# Fitting a minibinder to a DUF4177 domain-containing protein

The surface covered on this Bacillaceae target, a DUF4177 domain-containing protein, consists of an exposed strand edge, an adjacent helix bearing hydrophobic and acidic side chains, and an acidic loop near the C-terminus. The binder has 86 residues.

Target sequence: MRRKEFIMNYSKPKNDELISEEKGVKLDGFVLPLKDGEQIGHNEFLNKFVDFLEAEGWSYTGMSVQIDANGDSIEDIDE

Starting binder: GKKYLRFPPKDRKKLIKALQKKYPGVKIDPHTTFFVYAPKNPKKAFFNLVLNDFEDEIDKGDFSEKEKKELKQIVKDYLKEWLKKQ

Structure prediction before any mutation:
């Protein structure tokens, strides 16, 4: 199933450095616009997310993908 | 410069094509991006993040253990070379 393939990597890191002795947050879900007809660009999101991580002094190691209205993986819609 | 390491779809697609050249039955979603911002060892974390995903996808495939090992080695070699350019 496409959802299973989309989710698989966040649940099973093989490297101890990905699962450190520090406690953190494992994030899983969708970032969607609240207003009908709006879109969130993948690169727009990542740039804002990096700014947030920098401000908090936090790191991130993970995956992301642009999705369409059905939740299916597509090419980035922005630069 | 850059604050993060990113394995974009373009490079993921190139790696998938290299695997398919060896074994045409390889089927991996080409759109996923891998992203690492400022962990303690960013190149190592990035290598393992991407390798783990590809190994999981290869392990799902209908390949012998020898074929899986060969495909995984292609991934490792590609990622090592890719990371040298970062």
């Amino acid at each position: 199933m496409r959802r299973k393939e989309f989710i698989m990597n966040y649940s099973k890191p093989k490297n101890d450095e990905l699962i450190s002795e520090e406690k953190g947050v494992k994030l899983d879900g969708f970032v969607l616009p609240l207003k009908d007809g709006e879109q969130i660009g993948h690169n727009e999101f990542l740039n804002k997310f990096v700014d947030f991580l920098e401000a908090e002094g936090w790191s991130y190691t993970g995956m992301s993908v642009q999705i369409d209205a059905n939740g299916d993986s597509i090419e980035d819609i922005d630069e | 410069g850059k604050k993060y390491l990113r394995f974009p779809p373009k490079d993921r697609k190139k790696l998938i094509k290299a695997l398919q050249k060896k074994y045409p039955g390889v089927k991996i979603d080409p759109h996923t991006t891998f992203f690492v911002y400022a962990p303690k060892n960013p190149k190592k974390a990035f290598f393992n993040l991407v390798l783990n995903d590809f190994e999981d996808e290869i392990d799902k495939g209908d390949f012998s253990e020898k074929e899986k090992k060969e495909l995984k080695q292609i991934v490792k070699d590609y990622l090592k070379e890719w990371l040298k350019k970062q």

At the start, binder Thr33, Phe35 and Tyr37 form backbone hydrogen bonds with target Ser64, Gly62 and Tyr60, respectively, pairing strand with strand. The binder's N-terminal loop lies against the target helix, and its second helix rests on the target strand.

All structures and effects on binding described here are computed predictions, not laboratory measurements. Each variant is built from, and compared with, the incumbent, the best design so far.

## 1. T33Q, P39N, N52R and D56L

Together, T33Q, P39N, N52R and D56L are predicted to impair binding. Binder Thr33 sits in the paired strand against target His42, while the other edited residues only graze the target. The variant cannot be placed reliably, so the cause is unclear. The starting design remains the incumbent.

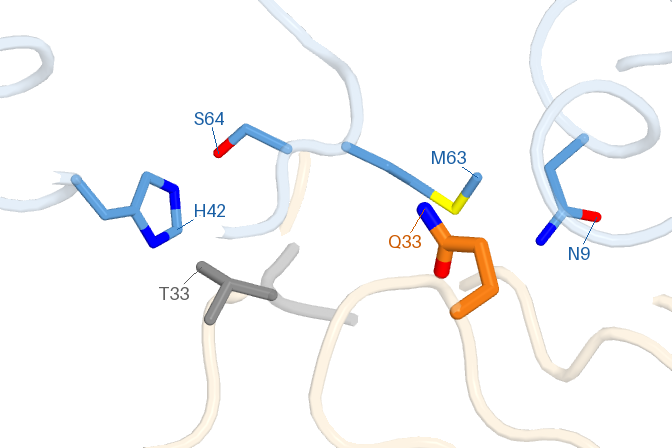
T33Q overlaid on the earlier design's pose, with the old side chain gray, the new one orange, and target His42, Met63 and Ser64 blue. The close-ups each come from a single predicted structure, whose polar contacts are dashed; the text goes by what most predictions agree on, which may be fewer bonds.

## 2. R6W, H31V, T32I and V36D

R6W, H31V, T32I and V36D leave predicted binding about the same. They replace binder Arg6, which bonds to target Asn43 and Asp76, and side chains lying against the target's acidic loop, Met63 and Thr61. With the new pose uncertain, contacts cannot explain this tolerance. The edits are not kept.

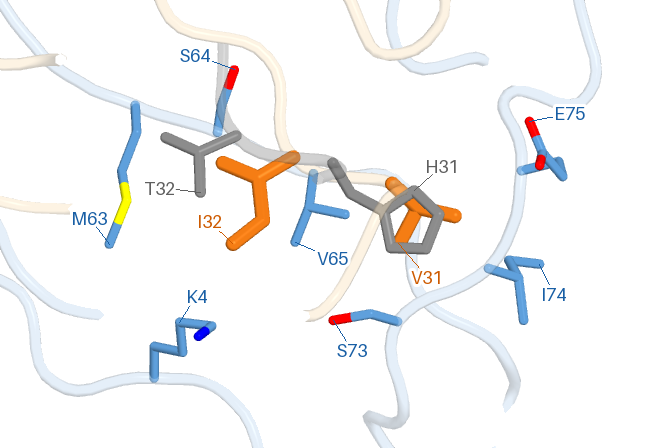
H31V and T32I with target Met63, Ser73, Ile74 and Glu75.

## 3. F34V, A45L, N48S and D53E

The combination F34V, A45L, N48S and D53E is expected neither to help nor to hurt. Binder Phe34, in the strand, and Asp53, in the second helix, lean on target Met63; the other sites are peripheral. No dependable pose emerges, and the incumbent stands.

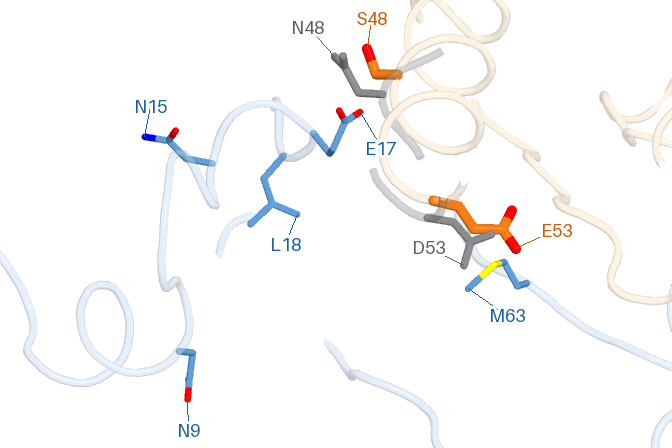
D53E and N48S with target Asn15, Glu17 and Met63.

## 4. V36Y and D59S

V36Y with D59S is expected to hurt. Binder Val36 rests on target Thr61, whereas binder Asp59 has no lasting contact. Tyrosine may be too bulky for this strand position, but the pose is too uncertain to tell. Both edits are dropped.

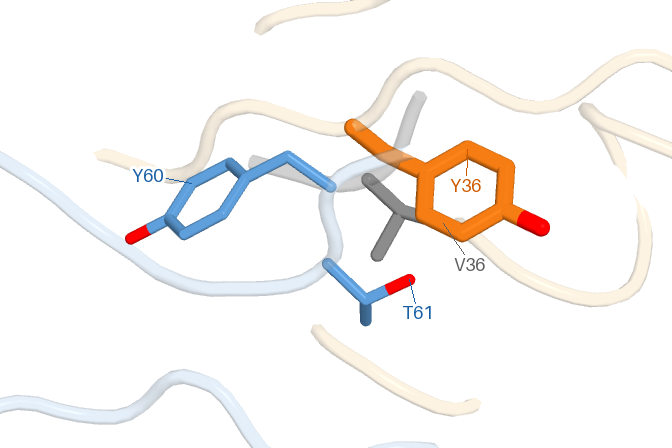
V36Y with target Tyr60 and Thr61.

## 5. Y4F and T32N

Predicted binding is essentially unchanged by Y4F and T32N. In the binder's loops, Phe4 still meets target Val50, and Asn32 still meets target Met63, suggesting that neither original hydroxyl is essential here. Binder Lys3 loses its salt bridge to target Glu54, and binder Phe35 trades target Val50 for Phe49. The starting design stays.

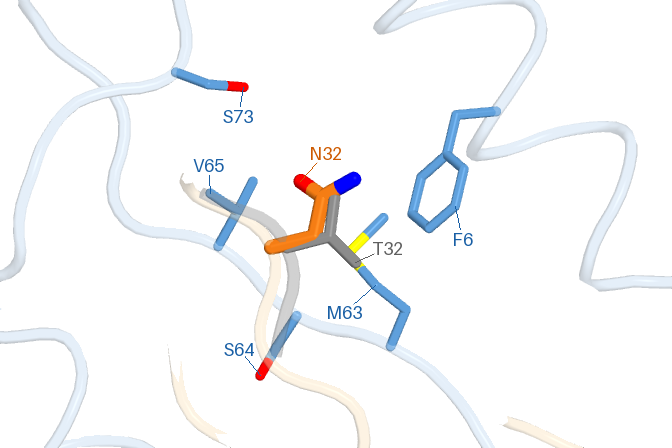
T32N with target Met63, Ser64 and Val65.

## 6. T33Q and F34N

The strand edits T33Q and F34N are predicted to improve binding greatly. Binder Gln33 keeps threonine's backbone pairing, and its longer amide side chain adds hydrogen bonds to target His42 and Asp76. Binder Asn34 touches target Met63, as phenylalanine does.

The added bonds are a plausible explanation, but T33Q also appears in the unfavorable first variant, so context matters and neither edit earns sole credit. This variant becomes the incumbent.

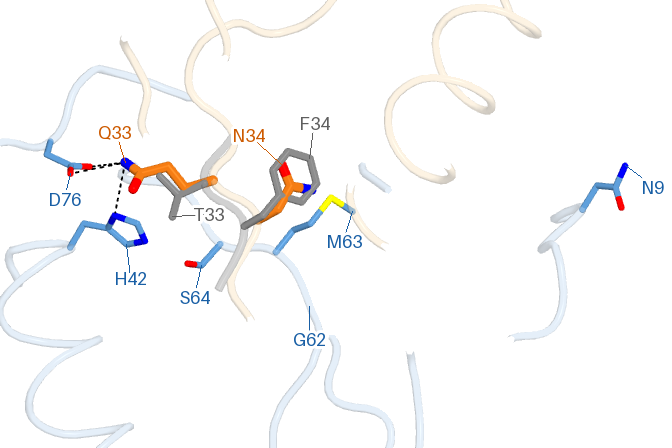
T33Q and F34N with target His42, Met63, Ser64 and Asp76.

## 7. F35Y and P39E

Adding F35Y and P39E is expected to help. Binder Tyr35 retains the ring's contacts with target Leu46 and Tyr60, leaves Val50, and reaches Phe49, Met63 and Ser64. It also hydrogen-bonds to target Ser64, suggesting a hydrophobic site with a polar rim that suits tyrosine. In the following loop, binder Glu39 bonds to target Thr61, where proline offers no polar side chain. Both edits are carried forward.

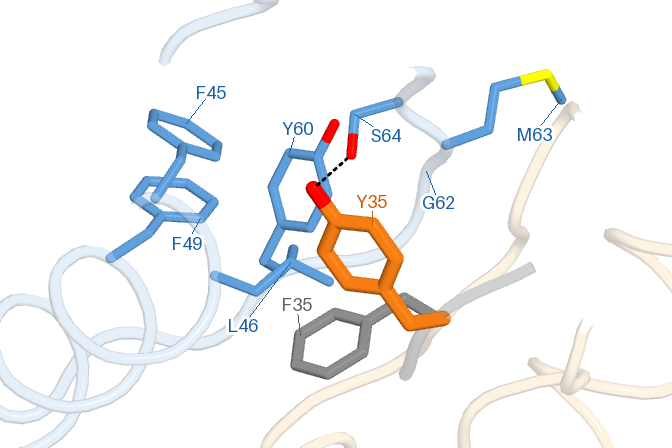
F35Y with target Leu46, Phe49, Tyr60 and Ser64.

## 8. R6T, K43R, L51Q and N52Q

R6T, K43R, L51Q and N52Q are predicted to impair binding severely. Binder Arg6 hydrogen-bonds to target Asn43, lies along Leu46 and pairs with the charge of Asp76. Short, neutral threonine does none of this, and the pose shifts. The edited helix positions have little contact, making R6T the likeliest cause, although variant 2 tolerates a large tryptophan there. The incumbent is retained.

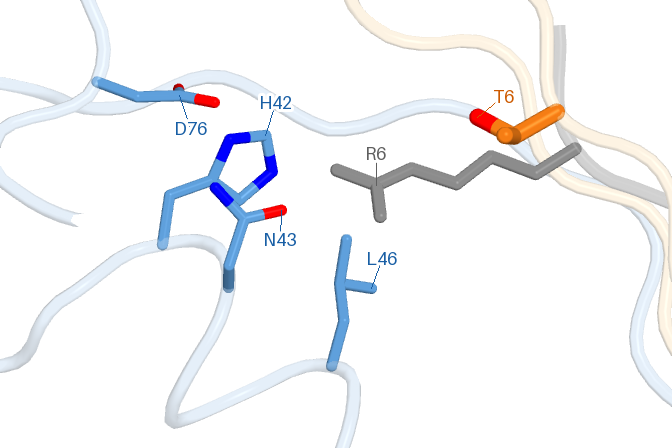
R6T with target Asn43, Leu46 and Asp76.

## 9. D11E, A18E, E39P and F46L

As a group, D11E, A18E, E39P and F46L are predicted to improve binding. Restoring binder Pro39 gives up the hydrogen bond to target Thr61, which therefore seems dispensable. The other edits lie in helices and make no persistent target contact.

The binder shifts, bringing its Lys3 against target Val50 and Glu54 and into a salt bridge with Asp51, while binder Arg6 loses its bridge to target Asp76. The benefit may be indirect, since the edited residues' contacts do not explain it. All four edits enter the incumbent.

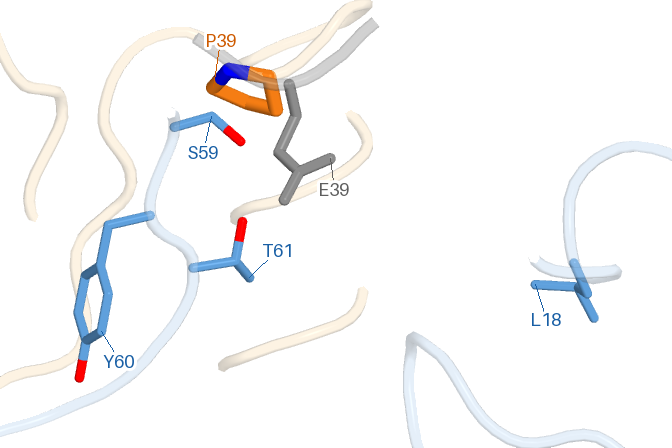
E39P with target Ser59, Tyr60 and Thr61.

## 10. V36E and D56M

V36E and D56M are expected to hurt considerably. Binder Glu36 still touches target Thr61, but Met56 loses the contact that aspartate makes with target Arg2. Removing a negative charge near arginine could matter, as could losing strand-favoring valine, though variant 2 tolerates an acid at position 36. Neither edit is kept.

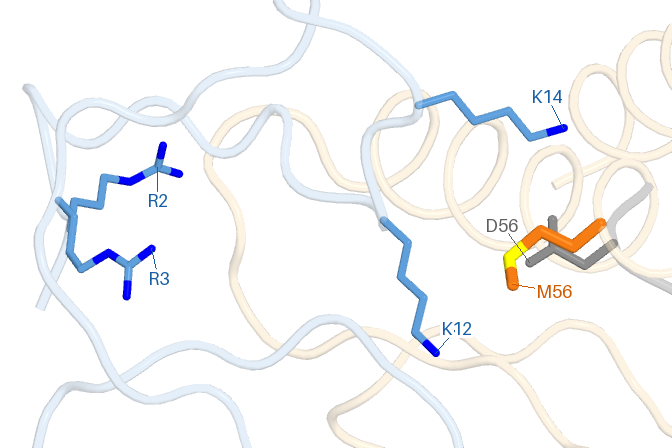
D56M with target Arg2, Arg3, Lys12 and Lys14.

## 11. Y4K, R6N, Y35V and L49Q

A variant carrying Y4K, R6N, Y35V and L49Q is predicted to impair binding sharply. In the incumbent, binder Tyr4, Arg6 and Tyr35 converge on target Leu46, while binder Leu49 covers target Phe6, Thr61 and Gly62. Smaller or more polar replacements probably erode this packing, but no reliable pose shows how. The incumbent holds.

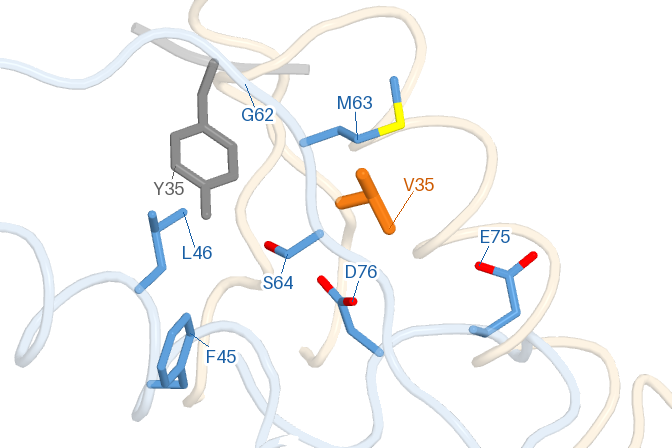
Y35V overlaid on the earlier design's pose, with target Leu46, Gly62 and Ser64.

## 12. Y4I, T32E, Y35F and D56N

Y4I, T32E, Y35F and D56N are expected to hurt badly. Binder Ile4 no longer reaches target Leu46. Binder Phe35 picks up target Phe49 but loses Met63 and the hydrogen bond to Ser64. Binder Asn56 leaves target Arg2, while binder Glu32 stays on target Met63. Several losses may add up, and the variant is set aside.

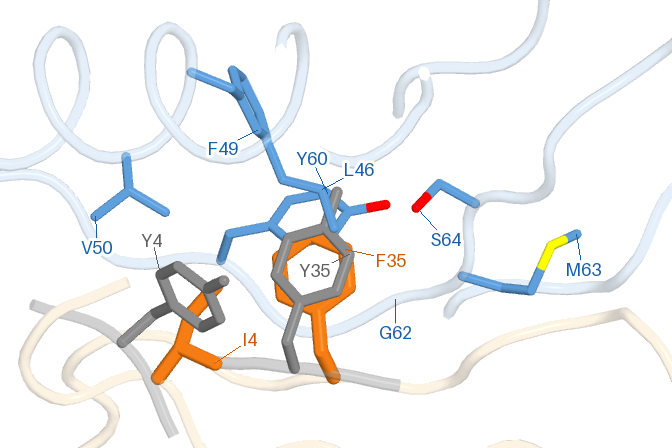
Y35F and Y4I with target Leu46, Phe49, Val50 and Ser64.

## 13. Y4L, Q33T, N34M and Y35F

Combining Y4L, Q33T, N34M and Y35F is predicted to impair binding greatly. The strand's backbone pairing survives, but its side-chain hydrogen bonds to target Asp76 and Ser64 disappear. Binder Leu4 misses target Leu46, and binder Lys3 loses much of its hold on the target helix. Closer contact between binder Met34 and target Met63 apparently cannot compensate. The incumbent is unchanged.

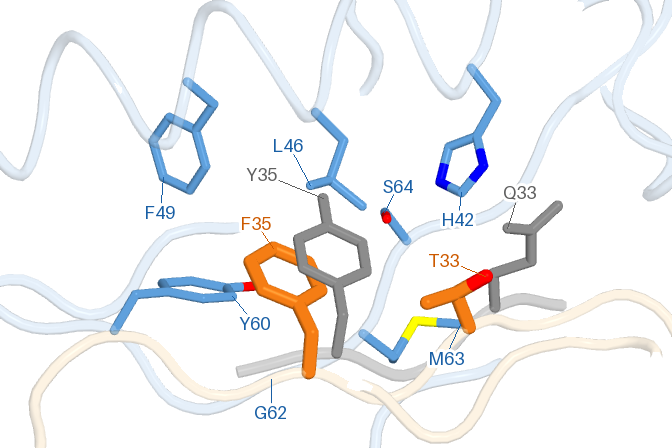
Y35F and Q33T with target His42, Leu46, Tyr60 and Ser64.

## 14. D29P and Y37R

The pair D29P and Y37R is expected to hurt substantially. Binder Tyr37 spreads over target Val50, Leu53, Glu54 and Trp58; of these, arginine keeps only Glu54, suggesting that this largely hydrophobic patch prefers a ring. Binder Pro29 also forfeits aspartate's hydrogen bond to target Ser73, so either edit could be responsible. Both are discarded.

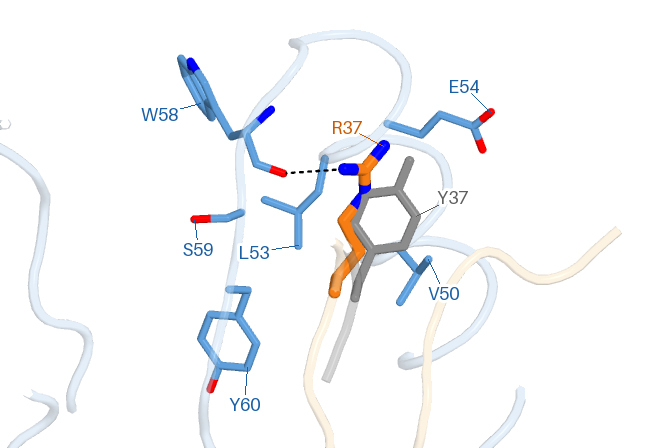
Y37R with target Val50, Leu53, Glu54 and Trp58.

## 15. K3R, Y4F, P39S and D56H

K3R, Y4F, P39S and D56H are predicted to impair binding. In a shifted pose, binder Arg3 preserves the salt bridges to target Asp51 and Glu54, and binder Phe4 keeps target Leu46 and Val50 while adding Leu53. The cost may instead come from binder Ser39, which lacks proline's rigidity, or His56, which loses target Arg2. The incumbent stays.

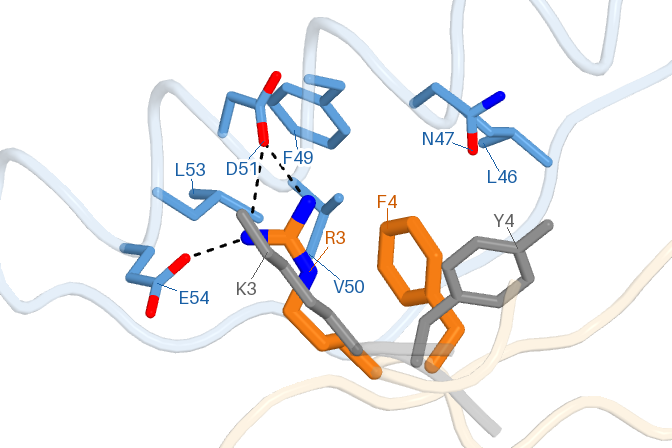
K3R and Y4F with target Leu46, Val50, Asp51 and Glu54.

## 16. D29G and N34H

Introducing D29G and N34H is expected to hurt greatly. Binder His34 sits more fully on target Met63, but binder Gly29 loses the hydrogen bond to target Ser73, and the pose moves. As in variant 14, binder His31 leaves target Ser73 and binder Arg6 loses its bond to target Asn43. This recurrence suggests that Asp29 helps position the binder, though neither variant isolates it. The edits are dropped.

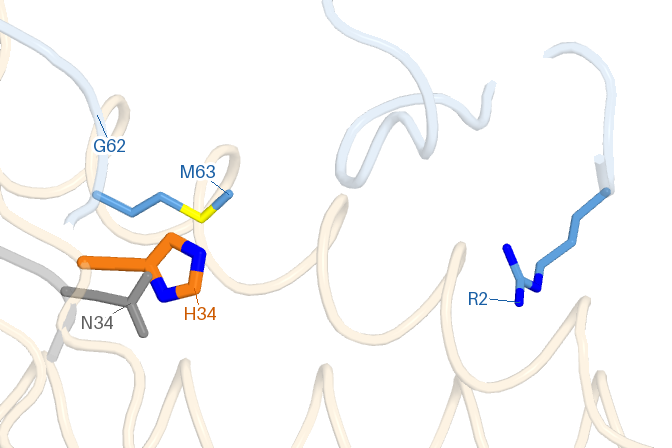
N34H with target Arg2, Gly62 and Met63.

## 17. Y4I and Y35F

On their own, Y4I and Y35F are predicted to impair binding. Again, binder Ile4 loses target Leu46 and binder Phe35 cannot bond to target Ser64. The binder shifts, with its Lys2 partly replacing Lys3 on the target helix. The penalty is smaller than in variant 12, suggesting that T32E, D56N or both add to the damage there. The incumbent is kept.

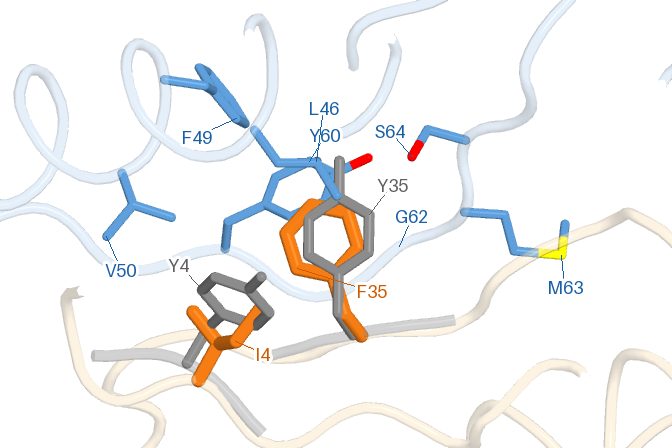
Y35F and Y4I with target Leu46, Val50, Tyr60 and Ser64.

## The resulting design

Variant 9 is the best overall and is predicted to bind far better than the start. It carries D11E, A18E, T33Q, F34N, F35Y and F46L.

Final binder: GKKYLRFPPKERKKLIKELQKKYPGVKIDPHTQNYVYAPKNPKKALFNLVLNDFEDEIDKGDFSEKEKKELKQIVKDYLKEWLKKQ

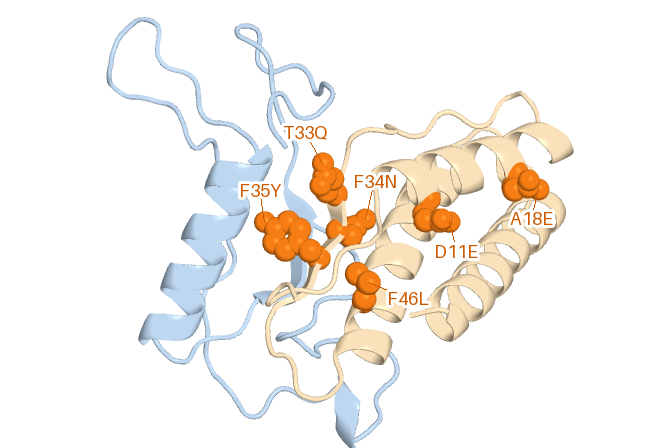
The final complex, with the target pale blue, the binder pale orange, and side chains that differ from the start as orange spheres.

## What this target wants from a binder

The predictions favor a binder strand paired with target Tyr60, Gly62 and Ser64. Along it, they favor glutamine at 33 to reach target His42 and Asp76, tyrosine at 35 to cover target Leu46 and bond to Ser64, and an aromatic ring at 37 against target Val50, Leu53 and Trp58.

Around the strand, the favored binder has a positive charge at 3 for target Asp51 and Glu54, an aromatic at 4 for target Leu46 and Val50, and arginine at 6 for target Asn43 and Leu46. It keeps hydrophobic Leu49 over the target strand, Asp29 beside target Ser73, and Asp56 near target Arg2.

Because the edits come in groups, these preferences are inferences. The predictions argue against trading the interface rings for aliphatic or charged side chains, removing the polar reach of binder Gln33 and Tyr35, or replacing binder Asp29 and Asp56.